User: What surface does this antibody Fv cover on its target, an archaeal PPOX class F420-dependent enzyme?

Target: MCYCKAAKMGMIREKVETFGFTENEMRYIMERRLGRIALVSNNQPHIVPITYEFDGSFFYLSGWNVEYGPSFCEVREKNNVTLLIDDLTSATLWVPRGIEIIGEAETIEKGDFQYMKITPRGKNSWGF

Starting Fv: VH: EVQLVQSGAEVKKPGESLKISCKGSGYTFTDYYIGWVRQMPGKGLEWMGYILPKVNYTRYSEKFKVQVTISADKSISTAYLQWSSLKASDTAMYYCAREGDIVTHPGVLEVWGQGTLVTVSS VL: DIVMTQTPLSLSVTPGQPASISCRSSQSLLDLNGNTYLHWYLQKPGQSPQLLIYEVSKRASGVPDRFSGSGSGTDFTLKISRVEAEDVGVYYCMQSIQAPYTFGQGTKVEIK

This is the structural model for those sequences.
């Protein structure tokens, strides 16, 4: 099986446009908390595993690693990111499914609390 | 002032249906998870499930998945817990609880309703 | 499901004395971002539960500083430095790192 088919469809939609998830995508995202975020800092791509929160519209990252981790410390203004959420549907069959979410991240301060908010701009899903 | 106000106590017989309510006020109802927690007489707390009204997403503890339905009516800022056929073992206090802000207090049962006592007896 | 085990299940305390409640989880409550999803609730007699401590050690608004929480990973402790009459009730720990959220059995705190 080749992931390239699903990825190709999602890559074209990296723009500021009206955005929405399908019902199946929404349920998949809501049932999970583990993802991988790709970002660029000083012209160097970084990919880190993270736990996310999702409110139906935006993704949120918070915690020590987000506030002080070397991959996140230079994200002060809006920055292009990609969030990957994926798994295998069966431990024995290893049928992949997932969603790539292309978006913009910004650091938000709320009192002494700091978090990253990700605004989705595009998506590409497979295995649904 | 954030408040959750639950419907009043119920006395029912086995086999009857029941829908109890939890009305939220003082906040944007659709932006927060509302959970349901059971407390059997003299026992501890059991999480039953929750709903995020914004997207009508529900999740249940497996123990309760086929026994109850969790729903919400966004137009009146109200969440519901519903049984199609009550059993005597459903006799308990039922609390609704709102989770905290998804960013600052994720998974924290921050605001609690006053509880609804459901008594199911022959 | 993550099992939460509290000890002791019952405490009888002379007013002004300290109390300590232990909570152990069957799995780590620490996520990849460094957040720990362990919370404490108090249910006073005849009342709804109320949040005391969230994320191990953070006091909810209005909670006196005689309440403190500590721990990491799978082992957690709630301490009351000087128990007062209004502190009687049942204390519950809860994890919310994953659904279903699960509570400990509860610890009943009484005044001698």
């Amino acid at each position: 099986m080749c992931y390239c088919k699903a990825a190709k469809m999602g890559m074209i939609r990296e723009k500021v446009e009206t955005f929405g998830f399908t019902e199946n995508e929404m349920r998949y995202i809501m049932e999970r908390r583990l993802g991988r975020i790709a970002l660029v800092s000083n012209n160097q791509p970084h990919i880190v595993p993270i736990t996310y929160e999702f409110d139906g519209s935006f993704f949120y990252l918070s915690g020590w690693n987000v506030e002080y981790g070397p991959s996140f410390c230079e994200v002060r203004e809006k920055n292009n990111v990609t969030l990957l959420i994926d798994d295998l549907t069966s431990a024995t069959l290893w049928v992949p499914r997932g969603i790539e979410i292309i978006g913009e991240a910004e650091t938000i301060e709320k009192g002494d609390f700091q978090y990253m908010k990700i605004t989705p701009r595009g998506k590409n899903s497979w295995g649904f | 002032e954030v408040q959750l106000v639950q419907s009043g106590a119920e006395v029912k017989k086995p086999g009857e249906s029941l829908k109890i309510s939890c009305k939220g006020s003082g906040y944007t109802f659709t932006d927060y998870y509302i959970g349901w927690v059971r407390q059997m007489p003299g026992k501890g707390l059991e999480w039953m499930g929750y709903i995020l009204p914004k997207v009508n997403y529900t999740r249940y503890s497996e123990k309760f998945k086929v026994q109850v339905t969790i729903s919400a009516d966004k137009s009146i800022s109200t969440a519901y817990l519903q049984w199609s056929s009550l059993k005597a073992s459903d006799t308990a206090m039922y609390y609704c609880a709102r989770e905290g802000d998804i960013v600052t207090h994720p998974g924290v049962l921050e605001v609690w309703g006053q509880g609804t006592l459901v008594t199911v007896s022959s | 499901d993550i099992v939460m085990t509290q000890t002791p299940l019952s405490l009888s305390v002379t007013p002004g004395q300290p109390a300590s409640i232990s909570c152990r989880s069957s799995q780590s409550l620490l996520d990849l971002n460094g957040n720990t999803y362990l919370h404490w609730y108090l249910q006073k007699p005849g009342q709804s539960p109320q949040l005391l401590i969230y994320e191990v050690s953070k006091r909810a608004s209005g909670v006196p500083d005689r309440f403190s929480g500590s721990g990491s990973g799978t082992d957690f402790t709630l301490k009351i430095s000087r128990v007062e009459a209004e502190d009687v009730g049942v204390y519950y720990c809860m994890q919310s790192i994953q659904a279903p959220y699960t509570f400990g059995q509860g610890t009943k705190v009484e005044i001698k």

Model: It covers several strands, nearby loops and a helix. Heavy-chain CDR-H2 sits by target Met30, Glu31 and Asp55, while CDR-H3 lies over target Glu53, Tyr60, Lys110, Phe113 and Tyr115. Light-chain CDR-L1 meets target Arg33, Thr51 and Ser62. Numbering is sequential along each chain. All structures and outcomes here are predictions rather than measurements.

User: Call the best design so far the reference. Does light-chain Asn35His outperform the starting one?

Model: No, predicted performance is on par, so the reference stays. Asparagine hydrogen-bonds to the backbone of target Ser62, which histidine only grazes. Nearby, two light-chain hydrogen bonds to target Thr51 give way to one from light-chain Asp31. The loop seems to tolerate some rearrangement.

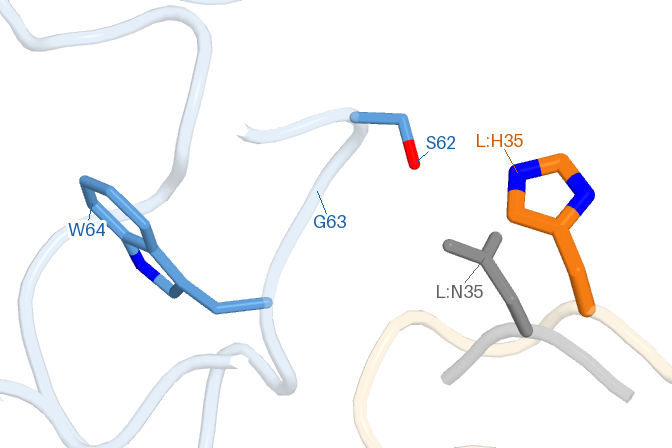
Light-chain Asn35His, with the old side chain gray, the new one orange, and target Ser62, Gly63 and Trp64 blue. The close-ups each come from a single predicted structure, whose polar contacts are dashed; the text goes by what most predictions agree on, which may be fewer bonds.

User: What does heavy-chain Val103Phe do to binding?

Model: Predicted binding becomes weaker. This CDR-H3 valine nestles against target Tyr60, Phe113 and Tyr115, whereas phenylalanine keeps only the tyrosines. A compact, branched side chain probably fits this aromatic cluster better than another ring.

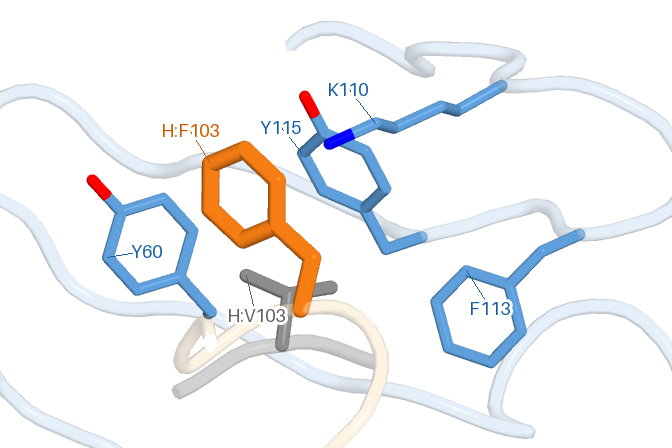
Heavy-chain Val103Phe with target Tyr60, Lys110, Phe113 and Tyr115.

User: Is complex formation favoured or disfavoured by light-chain Asp31Asn?

Model: Neither, as modelled, and the reference stands. Aspartate rests against target Thr51, while neutral asparagine only brushes it and target Arg33. Heavy-chain contacts are both gained and lost, perhaps balancing out.

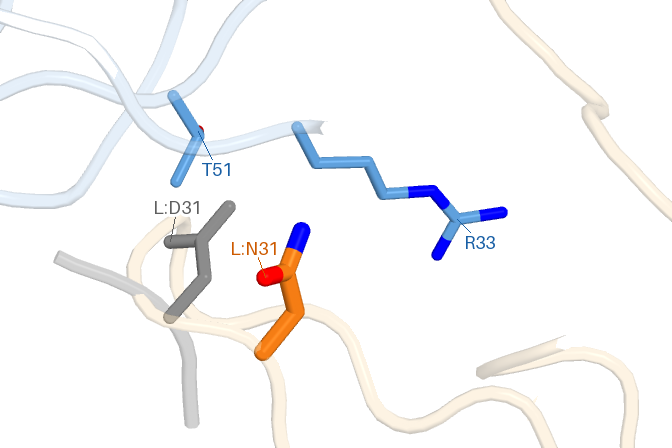
Light-chain Asp31Asn beside target Arg33 and Thr51.

User: Does the heavy-chain Val55Trp variant lose affinity?

Model: Yes, the predicted loss is large. In CDR-H2, valine scarcely reaches target Met26, Met30 and Gly56. Tryptophan presses against them and hydrogen-bonds to the backbone of target Asp55. However, that aspartate loses its packing with heavy-chain Leu52 and its salt bridge with heavy-chain Lys54, suggesting that the bulky ring displaces its neighbours.

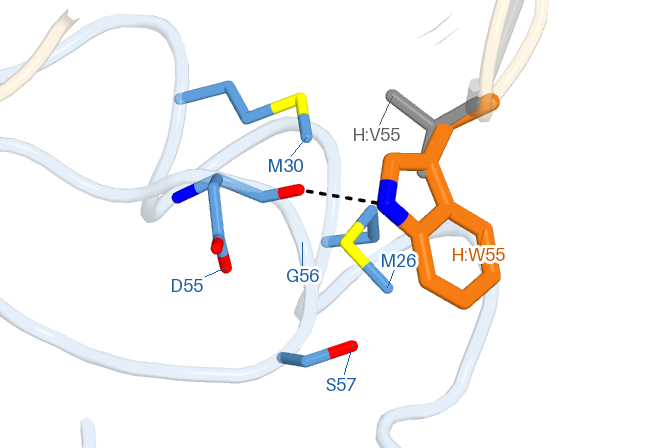
Heavy-chain Val55Trp with target Met26, Met30, Asp55 and Gly56.

User: Does light-chain Asn35Arg outperform the reference?

Model: Yes, it is predicted to bind better and becomes the reference. Arginine still hydrogen-bonds to target Ser62 and also lies against target Phe113, while neighbouring hydrogen bonds rearrange. Neither asparagine nor histidine makes that ring contact, so the benefit may come from arginine's reach and its flat, charged tip, which suits aromatic surfaces.

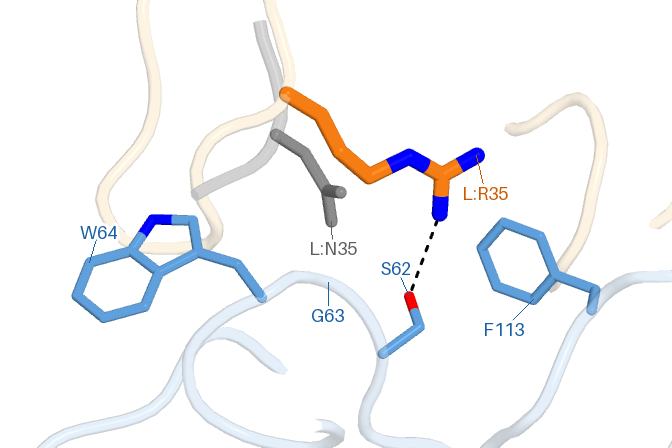
Light-chain Asn35Arg near target Ser62, Gly63, Trp64 and Phe113.

User: On this background, what consequence does heavy-chain Val103Phe have?

Model: Computed binding becomes far weaker. Valine contacts target Tyr60, Phe113 and Tyr115, but the phenylalanine variant cannot be placed reliably, so its contacts offer no explanation. The outcome agrees with the earlier preference for valine.

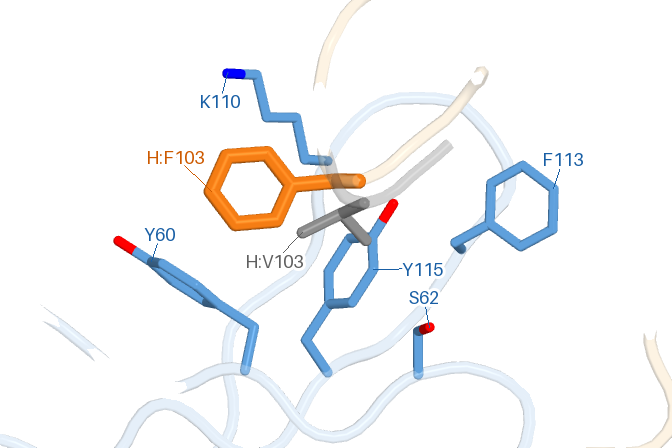
Heavy-chain Val103Phe with target Tyr60, Ser62, Phe113 and Tyr115.

User: Does heavy-chain Ile102Pro + light-chain Leu32Ile favour or disfavour the complex?

Model: The prediction disfavours it. Heavy-chain Ile102 spans target Glu53, Phe54, Asp55 and Tyr60, while proline merely skims Glu53 and Asp55. Light-chain Leu32 covers target Pro49 and Ile50, while isoleucine retains only Ile50. The heavy-chain Lys54 salt bridge also goes. Reduced packing is a plausible cause, but this trial cannot separate the mutations.

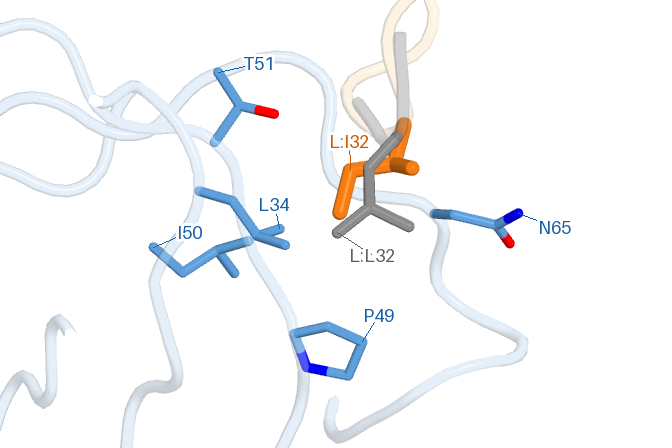
Light-chain Leu32Ile with target Leu34, Pro49, Ile50 and Thr51.

User: Does heavy-chain Leu52Tyr cost affinity?

Model: No, it gains predicted affinity and is carried forward. Tyrosine preserves leucine's packing against target Met30 and Asp55 and adds a hydrogen bond to the Asp55 backbone, which may explain the gain. The heavy-chain Lys54 salt bridge disappears here too, so its loss alone is unlikely to explain the earlier setbacks.

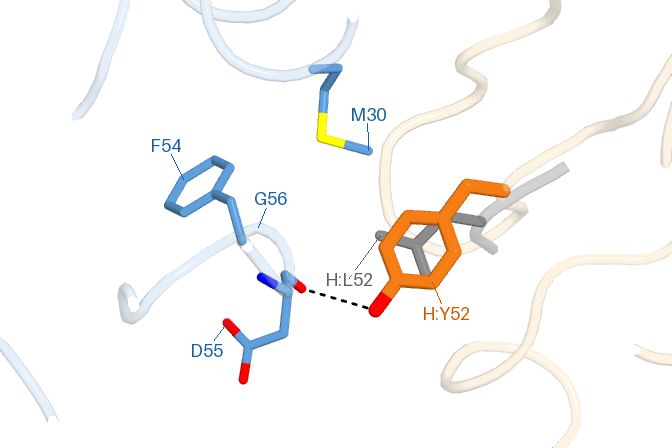
Heavy-chain Leu52Tyr beside target Met30, Phe54, Asp55 and Gly56.

User: Would light-chain Asn33Pro outperform this reference?

Model: No, it is expected to underperform. Asparagine sits against target Thr51, while proline contacts target Gly63 and Trp64 instead. Light-chain Asp31 also loses its hydrogen bond to target Thr51. Proline's constrained backbone may shift CDR-L1 on this strand.

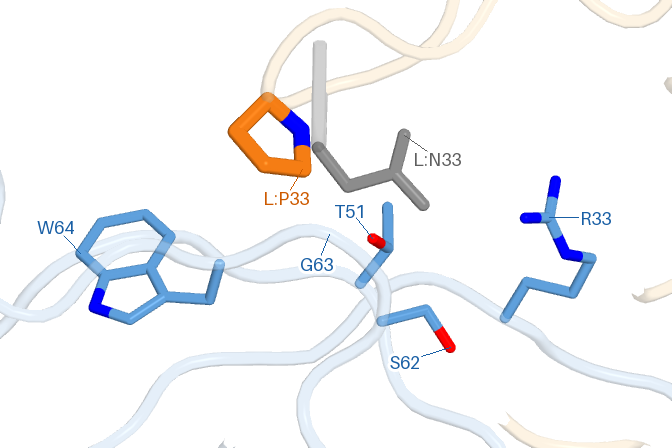
Light-chain Asn33Pro with target Thr51, Ser62, Gly63 and Trp64.

User: How does heavy-chain Lys54Asn + Tyr57Phe affect binding?

Model: Predicted binding is about unchanged, so the pair is not kept. Like lysine, asparagine hydrogen-bonds to the backbone of target Asp55. Like tyrosine, phenylalanine lies against target Met30 and Glu31. The lysine's charge and the tyrosine's hydroxyl appear dispensable, at least together.

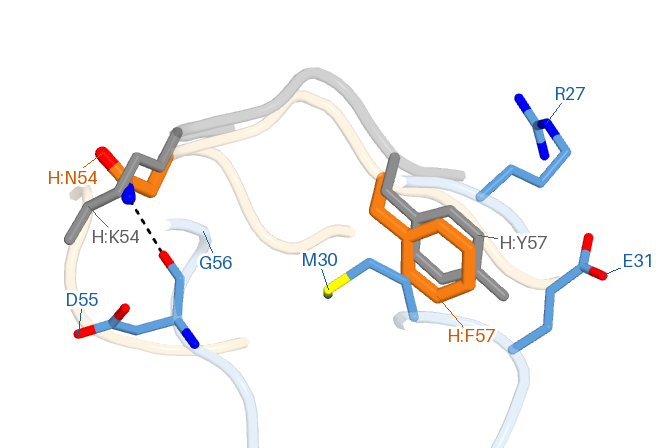
Heavy-chain Lys54Asn + Tyr57Phe with target Arg27, Met30, Glu31 and Asp55.

User: Is association favoured or disfavoured by light-chain Asn33Thr?

Model: It is disfavoured in the model. Threonine keeps asparagine's contact with target Thr51 and adds target Ser62 and Gly63. Yet, as with proline, the hydrogen bond from light-chain Asp31 to target Thr51 is lost. Asparagine may support the loop's shape better than either replacement.

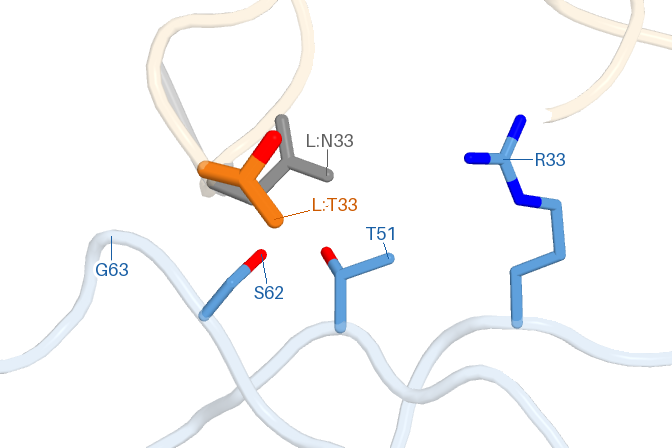
Light-chain Asn33Thr near target Arg33, Thr51, Ser62 and Gly63.

User: Is affinity lost with heavy-chain Tyr57Phe + light-chain Asp31Leu?

Model: No, computed affinity rises, and this becomes the reference. Phenylalanine keeps target Met30 and Glu31 and also reaches target Arg27. Leucine stays against target Thr51, giving up aspartate's hydrogen bond there and its salt bridge with target Arg33. The backbones of heavy-chain Thr58 and Val103 gain hydrogen bonds to target Arg27 and Tyr115, respectively. Leucine may be easier to bury than a charged group, but neither mutation is tested alone, so the credit belongs to the pair.

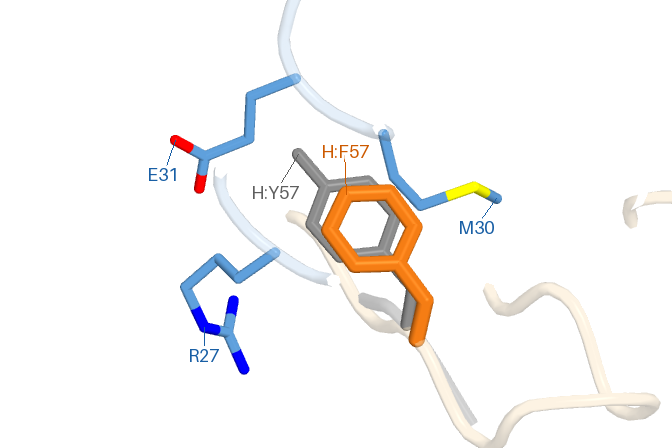
Heavy-chain Tyr57Phe beside target Arg27, Met30 and Glu31.

User: What happens to binding with heavy-chain Thr104Trp?

Model: It is predicted to weaken. Threonine contacts target Lys110 and Tyr115, and tryptophan trades the lysine for target Phe113. Heavy-chain Asp101 loses its salt bridge to that lysine, while heavy-chain Val103 loses both its packing there and its hydrogen bond to target Tyr115. The large ring probably unsettles CDR-H3.

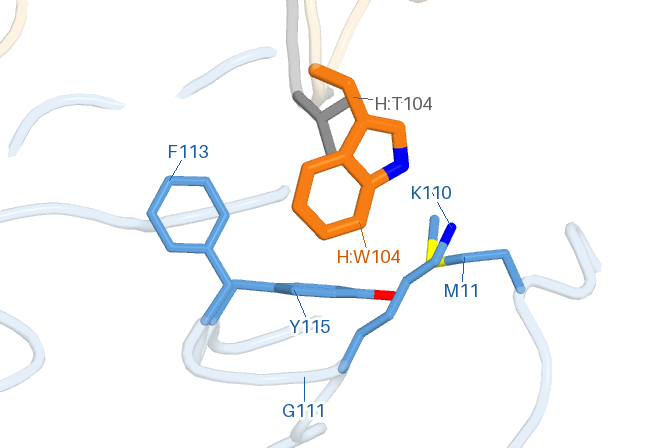
Heavy-chain Thr104Trp with target Lys110, Phe113 and Tyr115.

User: Does light-chain Tyr37Asn favour or disfavour complex formation?

Model: Formation is predicted to be disfavoured. Tyrosine leans against target Arg33, which the shorter asparagine hardly reaches. Light-chain Leu31 and Leu32 also lose their packing with target Thr51, and light-chain Arg35 its hydrogen bond to target Tyr115. The ring likely gives target Arg33 a broad surface and helps seat CDR-L1.

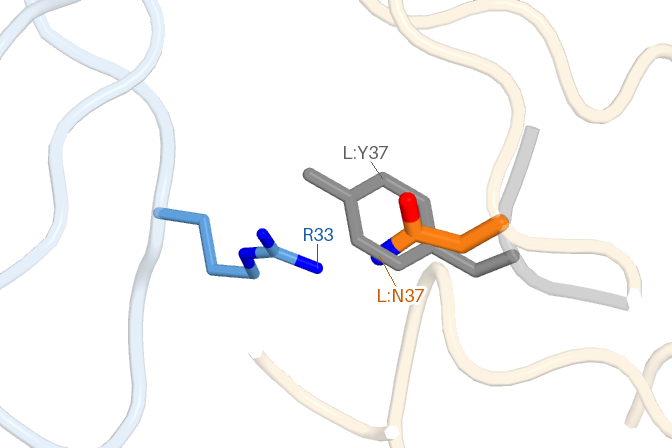
Light-chain Tyr37Asn beside target Arg33.

User: Which design ranks highest overall?

Model: The one carrying heavy-chain Leu52Tyr + Tyr57Phe and light-chain Asp31Leu + Asn35Arg. It is predicted to bind far better than the start, with a confidently modelled interface.

Its sequence: VH: EVQLVQSGAEVKKPGESLKISCKGSGYTFTDYYIGWVRQMPGKGLEWMGYIYPKVNFTRYSEKFKVQVTISADKSISTAYLQWSSLKASDTAMYYCAREGDIVTHPGVLEVWGQGTLVTVSS VL: DIVMTQTPLSLSVTPGQPASISCRSSQSLLLLNGRTYLHWYLQKPGQSPQLLIYEVSKRASGVPDRFSGSGSGTDFTLKISRVEAEDVGVYYCMQSIQAPYTFGQGTKVEIK

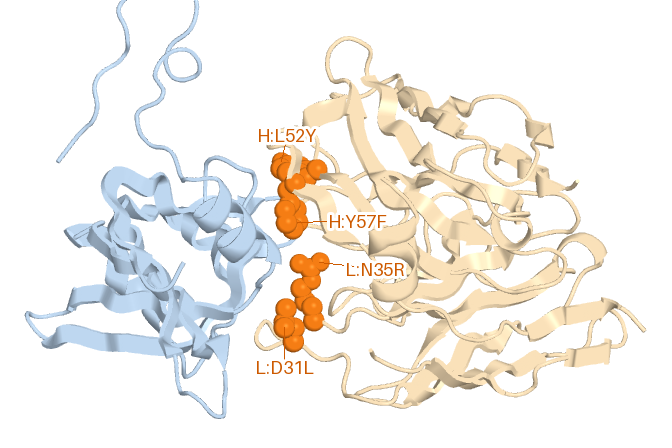
The whole final complex, with the target pale blue, the binder pale orange and side chains that differ from the start as orange spheres.

User: What does this target want from a binder?

Model: The predictions favour aromatic residues at heavy-chain 52 and 57 over target Met30, with tyrosine at 52 bonding to the target Asp55 backbone. In CDR-H3, they favour heavy-chain Asp101 paired with target Lys110, and compact Val103 and Thr104 beside the target's aromatic cluster.

On the light-chain side, they favour Arg35 reaching target Phe113 and Tyr115, Tyr37 against target Arg33, and Asn33 by target Thr51. Light-chain Leu31 and Leu32 and heavy-chain Phe57 and Ile102 supply nonpolar packing, though their support comes only from paired mutations.

The predictions argue against tryptophan at heavy-chain 55 or 104, phenylalanine at heavy-chain 103, proline or threonine at light-chain 33, and asparagine at light-chain 37. Extra contact from one side chain does not by itself mean better predicted binding, so the fit of the surrounding loop needs checking too.